Engineer: What surface of the target does the binder cover?

Analyst: A helical patch on an OsmC family peroxiredoxin from Myxococcia, with nonpolar side chains bordered by arginines. All structures and outcomes here are computed, not measured.

Engineer: The target sequence is: MVEIQVVYEGDLHTRCTHGPSGSALETDAPKDNEGRGERFSPTDLLATSLGSCMLTTMGILARRRGWAFEGARARVEKHMVATPERRIGRLVVALELPAVPGEARPLLERAAHACPVKRSLHPDVAVDVHFRWDV

The starting minibinder, our first template, is: GPSRRDSRRARALQRRIERIIREAKERGEPETREEPERIVALIREAAELDIEVAFEILDMAFGEAESEELMSLLLDLNAVLNAVANR

The two are predicted to dock like this:
Amino acid sequence: MVEIQVVYEGDLHTRCTHGPSGSALETDAPKDNEGRGERFSPTDLLATSLGSCMLTTMGILARRRGWAFEGARARVEKHMVATPERRIGRLVVALELPAVPGEARPLLERAAHACPVKRSLHPDVAVDVHFRWDV
Amino acid sequence: GPSRRDSRRARALQRRIERIIREAKERGEPETREEPERIVALIREAAELDIEVAFEILDMAFGEAESEELMSLLLDLNAVLNAVANR
């Protein structure tokens, strides 16, 4: 079990503390929803978590197999819908990945799709993943 | 550490898992639902006998996983085994 404390500090801003490590982050509501837009919004954190989870899951596999994976990057696009209700409609993840042995590519791609955050998303959230190798 | 008997039993489980994976690859199809869960159960049993053999089996299984289901279960098992080994 992991506890995360979240404190509303006013002005649609929160401070979040990861219990086990003491690590902290902050959120703002976005400008298009009355916020300051100076930090990640809550839905930005959800989008970030997908990119981070895919890279972390791939990194776990790469480490177990002895494949160099440093420098792997993800770009994540968050696409909102407003109707019938405000939610994330689509997440597009573009992965820019280093050279690995040829047999590693399909395994690492399976690992990205197997990440726990992707499995935890509501099924109505479309997830599009693009892999670019050797970059 | 584990007894010689326990290590031999863990190695027998390793050979059974290798056979399951080899037969799945020879079919040229992704593992069925029962096969991923069976593989993970056998690795878990091996971990009770000899955790180092269980990690060897896990590493081999990662390299042979042909379905997202097996990959997902192996990643979950990796987290469990690391927690046990670090107690």
């Amino acid at each position: 079990m992991v506890e995360i404390q979240v404190v509303y500090e006013g002005d649609l801003h929160t401070r979040c503390t990861h219990g086990p490590s003491g690590s902290a982050l902050e959120t703002d509501a976005p400008k298009d929803n009355e916020g300051r837009g100076e930090r990640f919004s809550p839905t930005d954190l959800l989008a970030t978590s997908l990119g981070s989870c895919m890279l972390t899951t791939m990194g776990i596999l790469a480490r177990r197999r002895g494949w160099a994976f440093e420098g792997a990057r993800a770009r994540v696009e968050k696409h909102m819908v407003a109707t019938p209700e405000r939610r994330i409609g689509r997440l597009v993840v573009a992965l820019e990945l280093p050279a690995v042995p040829g047999e590693a590519r399909p395994l690492l791609e399976r690992a990205a799709h197997a990440c726990p955050v992707k499995r935890s998303l509501h099924p109505d959230v479309a997830v599009d993943v693009h892999f670019r190798w050797d970059v | 550490g584990p007894s010689r008997r326990d290590s031999r039993r863990a190695r027998a489980l390793q050979r059974r898992i290798e056979r399951i994976i080899r037969e799945a690859k020879e079919r040229g199809e992704p593992e069925t639902r029962e096969e991923p869960e069976r593989i993970v159960a056998l690795i878990r049993e091996a971990a009770e006998l000899d955790i180092e053999v269980a990690f060897e089996i896990l590493d081999m299984a990662f390299g042979e996983a042909e379905s997202e289901e097996l990959m997902s279960l192996l990643l979950d098992l990796n987290a469990v085994l690391n927690a046990v080994a670090n107690r």

What happens with Glu69Asp/Ser72Arg/Asp76Gln in the binder's helix 5?

Analyst: Glu69 has no steady contact, while Ser72 hydrogen-bonds to target Arg119 and Asp76 forms a salt bridge with it. The candidate is predicted to be harmless but no help, so the template stays. Arg72 lies against Arg119 despite their like charges, Asp69 and Gln76 make no lasting contact, and binder Met71 loses target Ala114. Gains and losses may cancel.

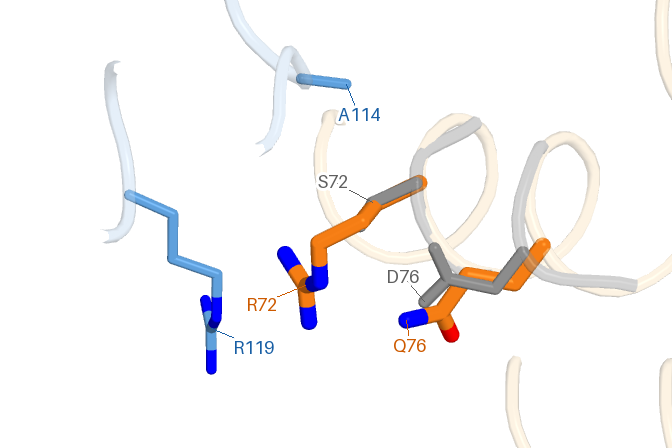
Ser72Arg/Asp76Gln near target Ala114 and Arg119, with old side chains gray, new ones orange and target residues blue. Throughout, dashed lines are the polar contacts of just the one model drawn; the text follows the consensus of the predictions, so the two can differ.

Engineer: And Glu68Leu/Ser72Val/Asp76Glu?

Analyst: Glu68, also in helix 5, rests on target His113, and the other two hold Arg119. The calculation disfavors this candidate. It yields no reliable pose, so new contacts cannot be read. Losing polar groups at 68 and 72 may matter, but the substitutions cannot be separated.

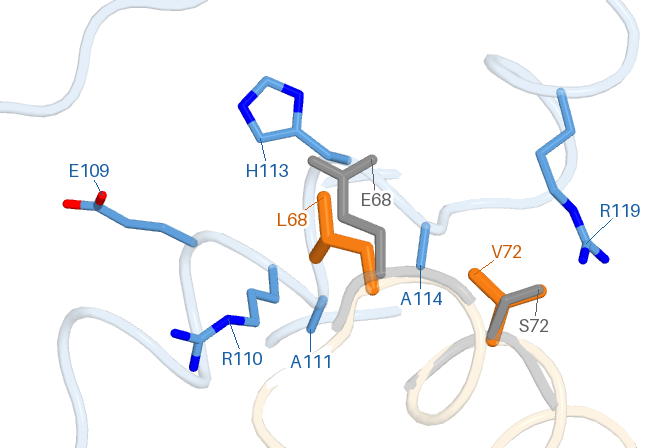
Glu68Leu/Ser72Val overlaid on the template's pose, near target Arg110, His113 and Arg119.

Engineer: What about Glu68Val/Met71Gln?

Analyst: Besides Glu68 on His113, this involves Met71, which nestles among target Leu61, Leu107, Arg110, Ala111 and Ala114. The pair is predicted to be harmful, and the binder's placement becomes uncertain. A polar amide would plausibly suit that largely nonpolar pocket poorly, though Val68 could also be responsible.

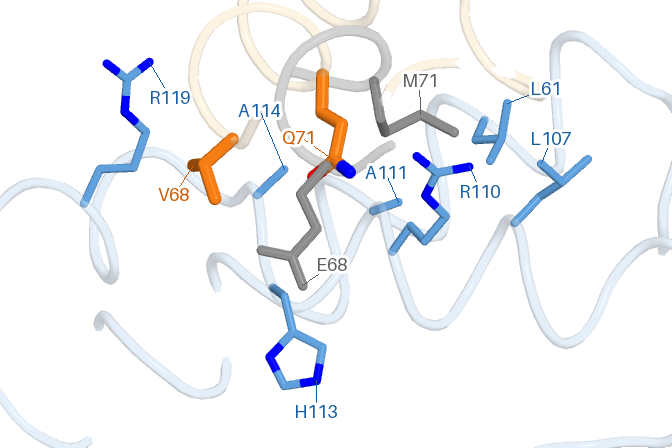
Glu68Val/Met71Gln among target Leu61, Leu107, Arg110, His113 and Ala114.

Engineer: What does Ser72Arg do alone?

Analyst: It replaces the serine that hydrogen-bonds to Arg119. This is favored by the calculation and becomes the template. Arg72 packs against target Ala114 and Arg119, binder Glu68 gains contact with Arg110, and Met71 leaves Ala114. The longer side chain probably covers enough surface to outweigh charge repulsion. Its companions in the first candidate apparently masked the benefit.

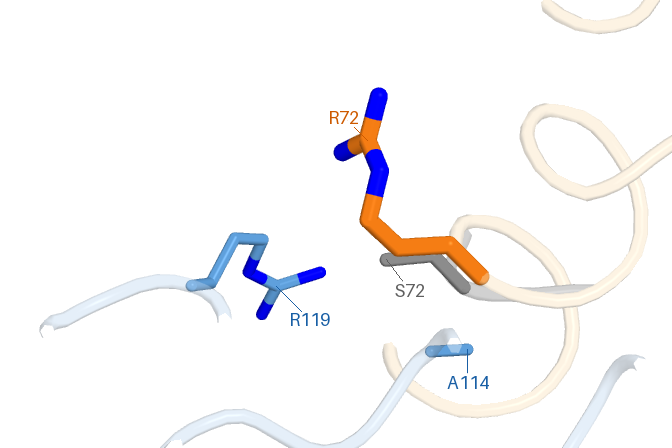
Ser72Arg beside target Ala114 and Arg119.

Engineer: Next, Glu68Thr?

Analyst: Glu68 now lies against both Arg110 and His113 of the target. Threonine is predicted to be very harmful, leaving no dependable pose. This single substitution suggests that the position needs glutamate's reach, its negative charge, or both.

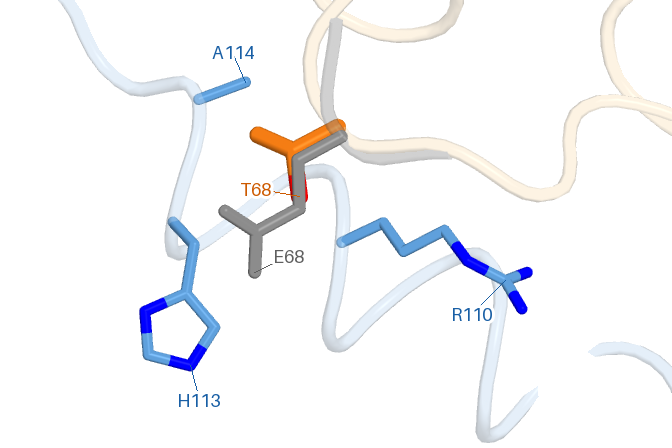
Glu68Thr near target Arg110, His113 and Ala114.

Engineer: How does Gly63Asp/Leu75Phe fare?

Analyst: Gly63, in helix 4, only grazes target Arg65 and Leu107, while Leu75, in helix 5, sits on Thr57 and Ala111. The calculation strongly disfavors the pair. Both substitutions add bulk, but without a trustworthy pose the contacts offer no explanation.

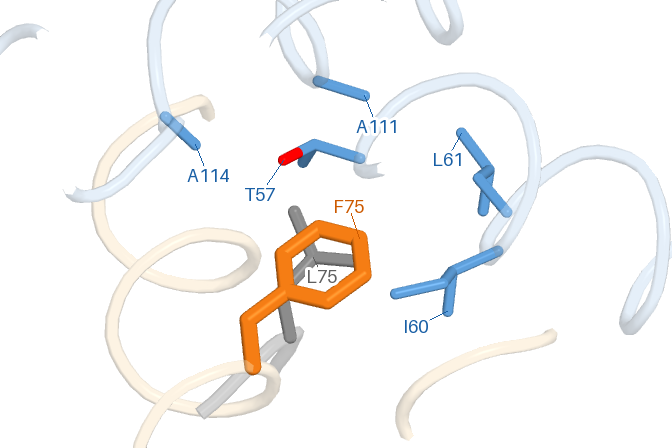
Leu75Phe among target Thr57, Ile60, Leu61, Ala111 and Ala114.

Engineer: And Glu66Arg/Glu68Asp/Asn78Tyr?

Analyst: Glu66, in the loop before helix 5, has a backbone hydrogen bond with target Arg110. Glu68 touches Arg110 and His113, and Asn78, in helix 5, brushes Ile60 and Arg64. The predicted harm is large, and no clear pose emerges. Adding positive charge and shortening an acid near Arg110 could both hurt, as could the bulky tyrosine.

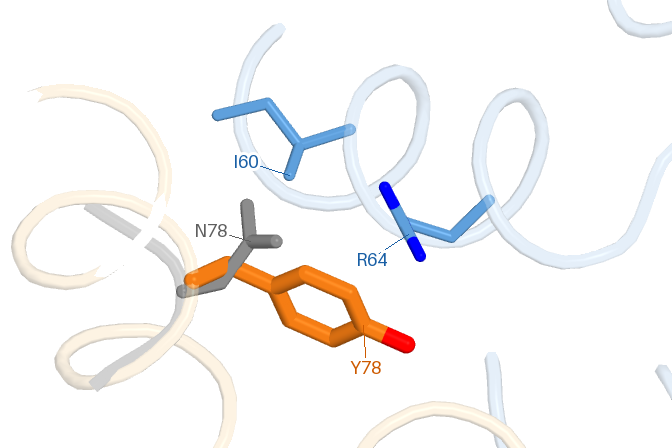
Asn78Tyr overlaid on the template's pose, near target Ile60 and Arg64.

Engineer: What about Ser67Ala/Asn78Leu?

Analyst: Loop residue Ser67 has only a glancing contact with Arg110, as Asn78 does with Ile60 and Arg64. This candidate is heavily disfavored, with no settled placement. Such light contacts explain little, though both substitutions remove hydrogen-bonding groups near target arginines.

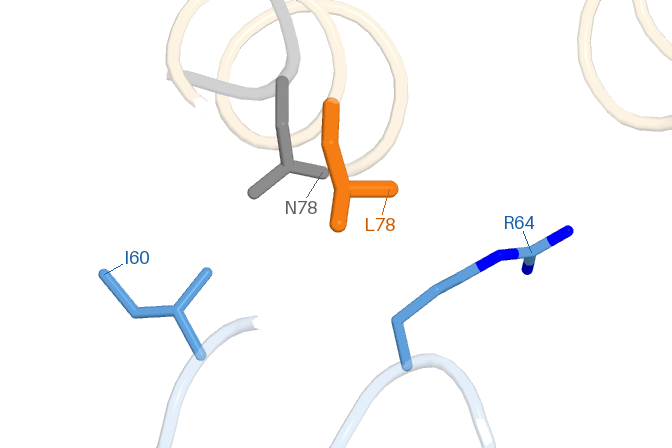
Asn78Leu near target Ile60 and Arg64.

Engineer: And Ala65Phe in the same loop?

Analyst: The binder's Ala65 makes a backbone hydrogen bond with target Arg110. Phenylalanine is predicted to do great harm, and the pose becomes unreliable. Since that bond needs no particular side chain, the ring may instead disturb the loop's shape.

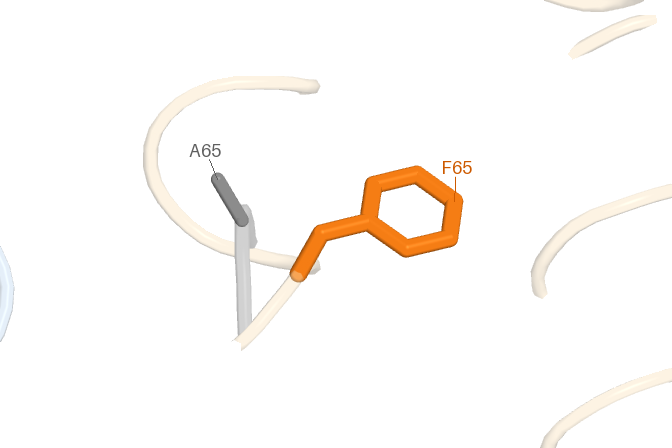
Ala65Phe, with no target residue close enough to draw.

Engineer: What comes of Gly63Asp/Met71Phe/Leu75Phe?

Analyst: Gly63 skims Arg65 and Leu107, Met71 contacts Leu61, Leu107, Arg110 and Ala111, and Leu75 contacts Thr57 and Ala111. The calculation favors the trio, making it the new template. Asp63 forms a salt bridge with target Arg65. Phe71 packs against Arg110, Ala111 and Ala114, and Phe75 spreads over Thr57, Ile60, Leu61, Ala111 and Ala114. Binder Asp59 and Glu66 lose their backbone hydrogen bonds, and Phe62 leaves Arg64.

Only Met71Phe separates this from the disfavored Gly63Asp/Leu75Phe, so it makes the difference in this combination. Perhaps the two rings fit together, with Phe75 taking over Leu61 from position 71.

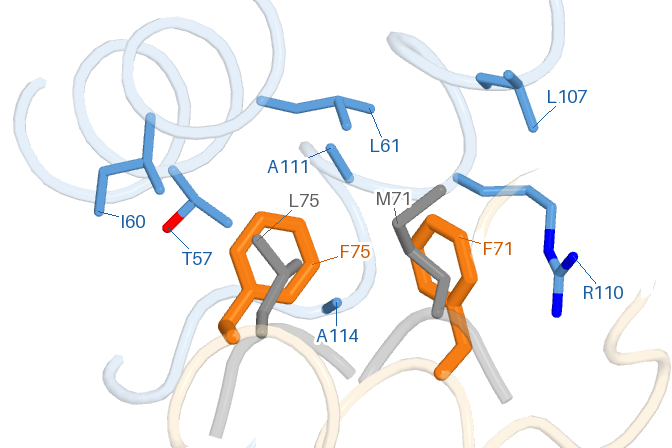
Met71Phe/Leu75Phe among target Thr57, Ile60, Leu61, Arg110, Ala111 and Ala114.

Engineer: How about Ile39Val/Phe55Asp?

Analyst: Ile39, in helix 3, has no steady target contact, and Phe55, in helix 4, leans on Arg64. The pair is predicted to be helpful and is carried forward. Asp55 makes a salt bridge and a backbone hydrogen bond with target Arg64. Binder Leu58 now touches Arg64 too, and Asp59 gains a salt bridge and a backbone hydrogen bond with Arg65. Charge pairing is the likely reason, although Val39, still without contacts, may contribute.

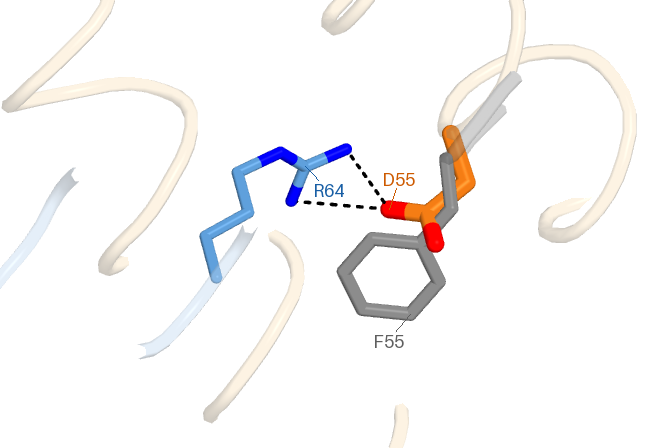
Phe55Asp beside target Arg64.

Engineer: What happens with Glu68Arg/Phe71Tyr?

Analyst: In this template Glu68 forms a salt bridge with Arg110, and Phe71 covers Arg110, Ala111 and Ala114. The calculation disfavors the candidate by a wide margin and gives no credible pose. Arg68 would turn attraction into repulsion, and tyrosine might bury a hydroxyl without a partner. Either could account for it.

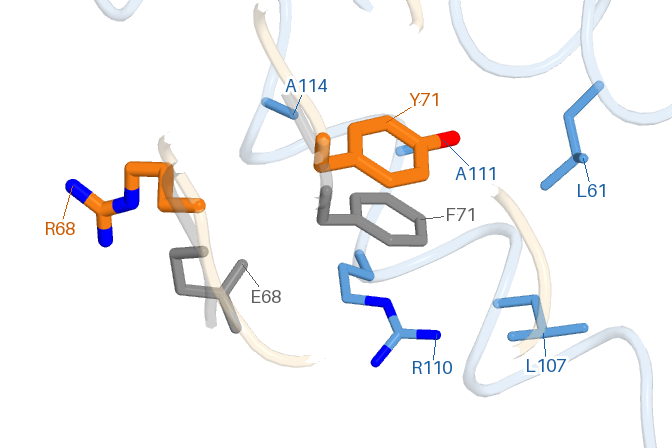
Glu68Arg/Phe71Tyr near target Leu61, Leu107, Arg110, Ala111 and Ala114.

Engineer: And Asp76Gln/Leu77Met in helix 5?

Analyst: Neither holds a steady target contact, since Asp76 no longer pairs with Arg119. The candidate is favored and takes over as the template. The new residues make no stable contact either, and the only addition is binder Arg87 approaching the like-charged target Arg64. The contacts do not explain the gain.

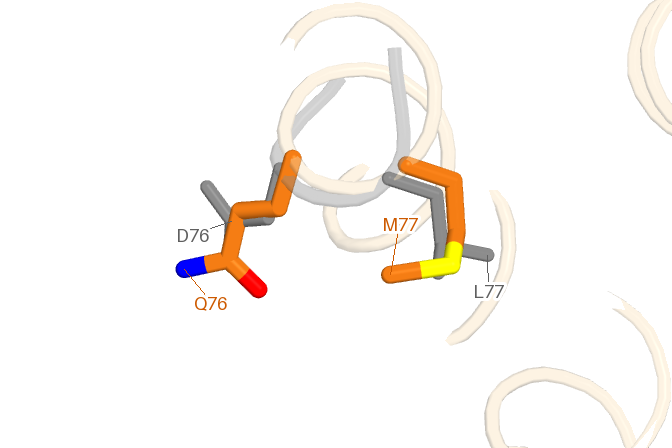
Asp76Gln/Leu77Met, with no target residue close enough to draw.

Engineer: What about Asp55Tyr/Phe62Leu in helix 4?

Analyst: Asp55 has its salt bridge and backbone hydrogen bond with Arg64, and Phe62 lies on target Leu61 and, once again, Arg64. Predicted harm is severe, with the binder's position left uncertain. The candidate gives up both a charge pair and an aromatic face, and either may be costly.

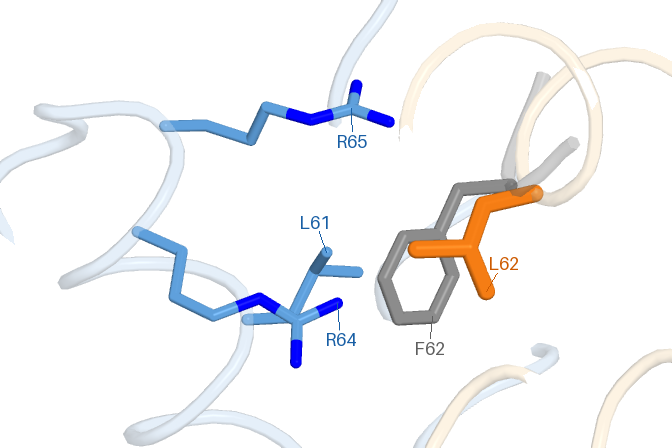
Phe62Leu near target Leu61, Arg64 and Arg65.

Engineer: And Leu58Arg/Phe62Val?

Analyst: Both old residues pack against Arg64, and Phe62 also reaches Leu61. This is strongly disfavored by the calculation, and no firm pose results. Arg58 would bring positive charge beside Arg64, while valine probably covers too little of Leu61.

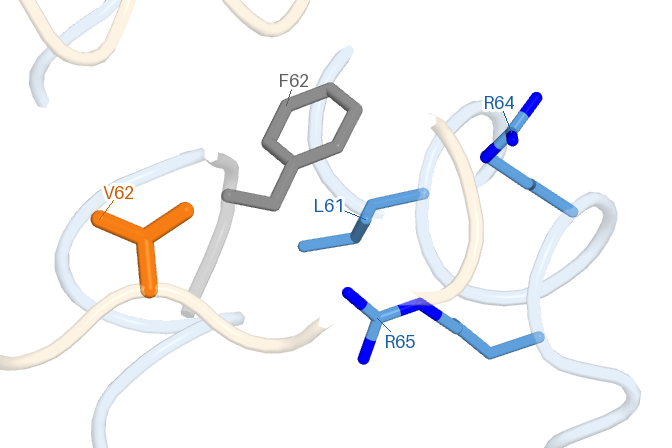
Phe62Val overlaid on the template's pose, near target Leu61, Arg64 and Arg65.

Engineer: How does Asp59Glu/Phe62Asn fare?

Analyst: Asp59 forms salt bridges with Arg64 and Arg65, and also touches Arg65 and shares a backbone hydrogen bond with it. Phe62 covers Leu61 and Arg64. The pair is predicted to be very harmful, again without a dependable pose. Glutamate keeps the charge but changes the reach. Losing the ring is the common thread in the candidates that alter Phe62, though none isolates it.

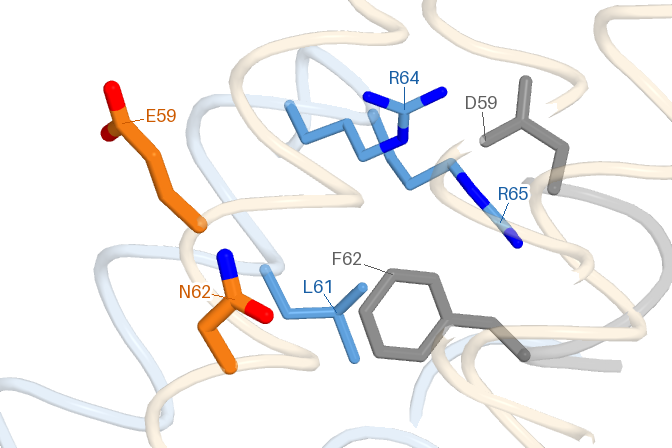
Asp59Glu/Phe62Asn overlaid on the template's pose, near target Leu61, Arg64 and Arg65.

Engineer: Which design comes out best overall?

Analyst: The template carrying Ile39Val/Phe55Asp/Gly63Asp/Met71Phe/Ser72Arg/Leu75Phe/Asp76Gln/Leu77Met. The calculation greatly favors it over the start and models its interface with confidence.

Its sequence is: GPSRRDSRRARALQRRIERIIREAKERGEPETREEPERVVALIREAAELDIEVADEILDMAFDEAESEELFRLLFQMNAVLNAVANR

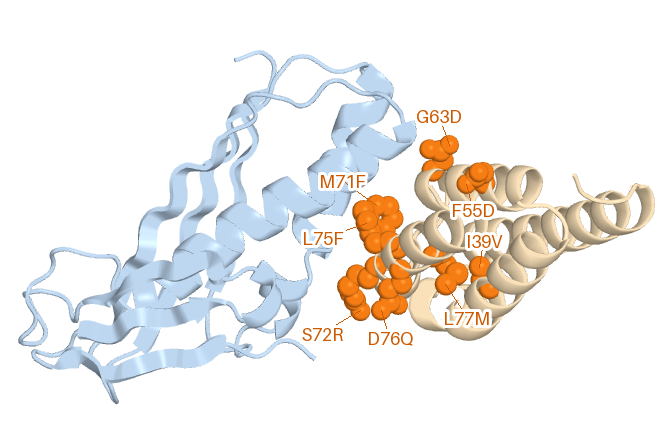
The final complex, with the target pale blue, the binder pale orange and side chains that differ from the start as orange spheres.

Engineer: So what does this target want from a binder?

Analyst: The predictions favor an aromatic core with acids around it. Binder Phe62, Phe71 and Phe75 cover the patch formed by target Thr57, Ile60, Leu61, Ala111 and Ala114, with Phe75 favored only in the company of Phe71. Binder Asp55, Asp59 and Asp63 pair with target Arg64 and Arg65, supported by Leu58 packing on Arg64 and Asn78 hydrogen-bonding to it. Target Arg110 takes a salt bridge from Glu68 and a backbone hydrogen bond from Ala65. At binder position 72, arginine is preferred to serine even beside Arg119.

The clearest things to avoid are threonine at 68 and a bulky ring at 65. With less certainty, because the substitutions come in groups, the predictions also argue against other replacements of Glu68, smaller residues at 62, polar groups at 71, leucine or tyrosine at 78, and arginine at 58 or 66.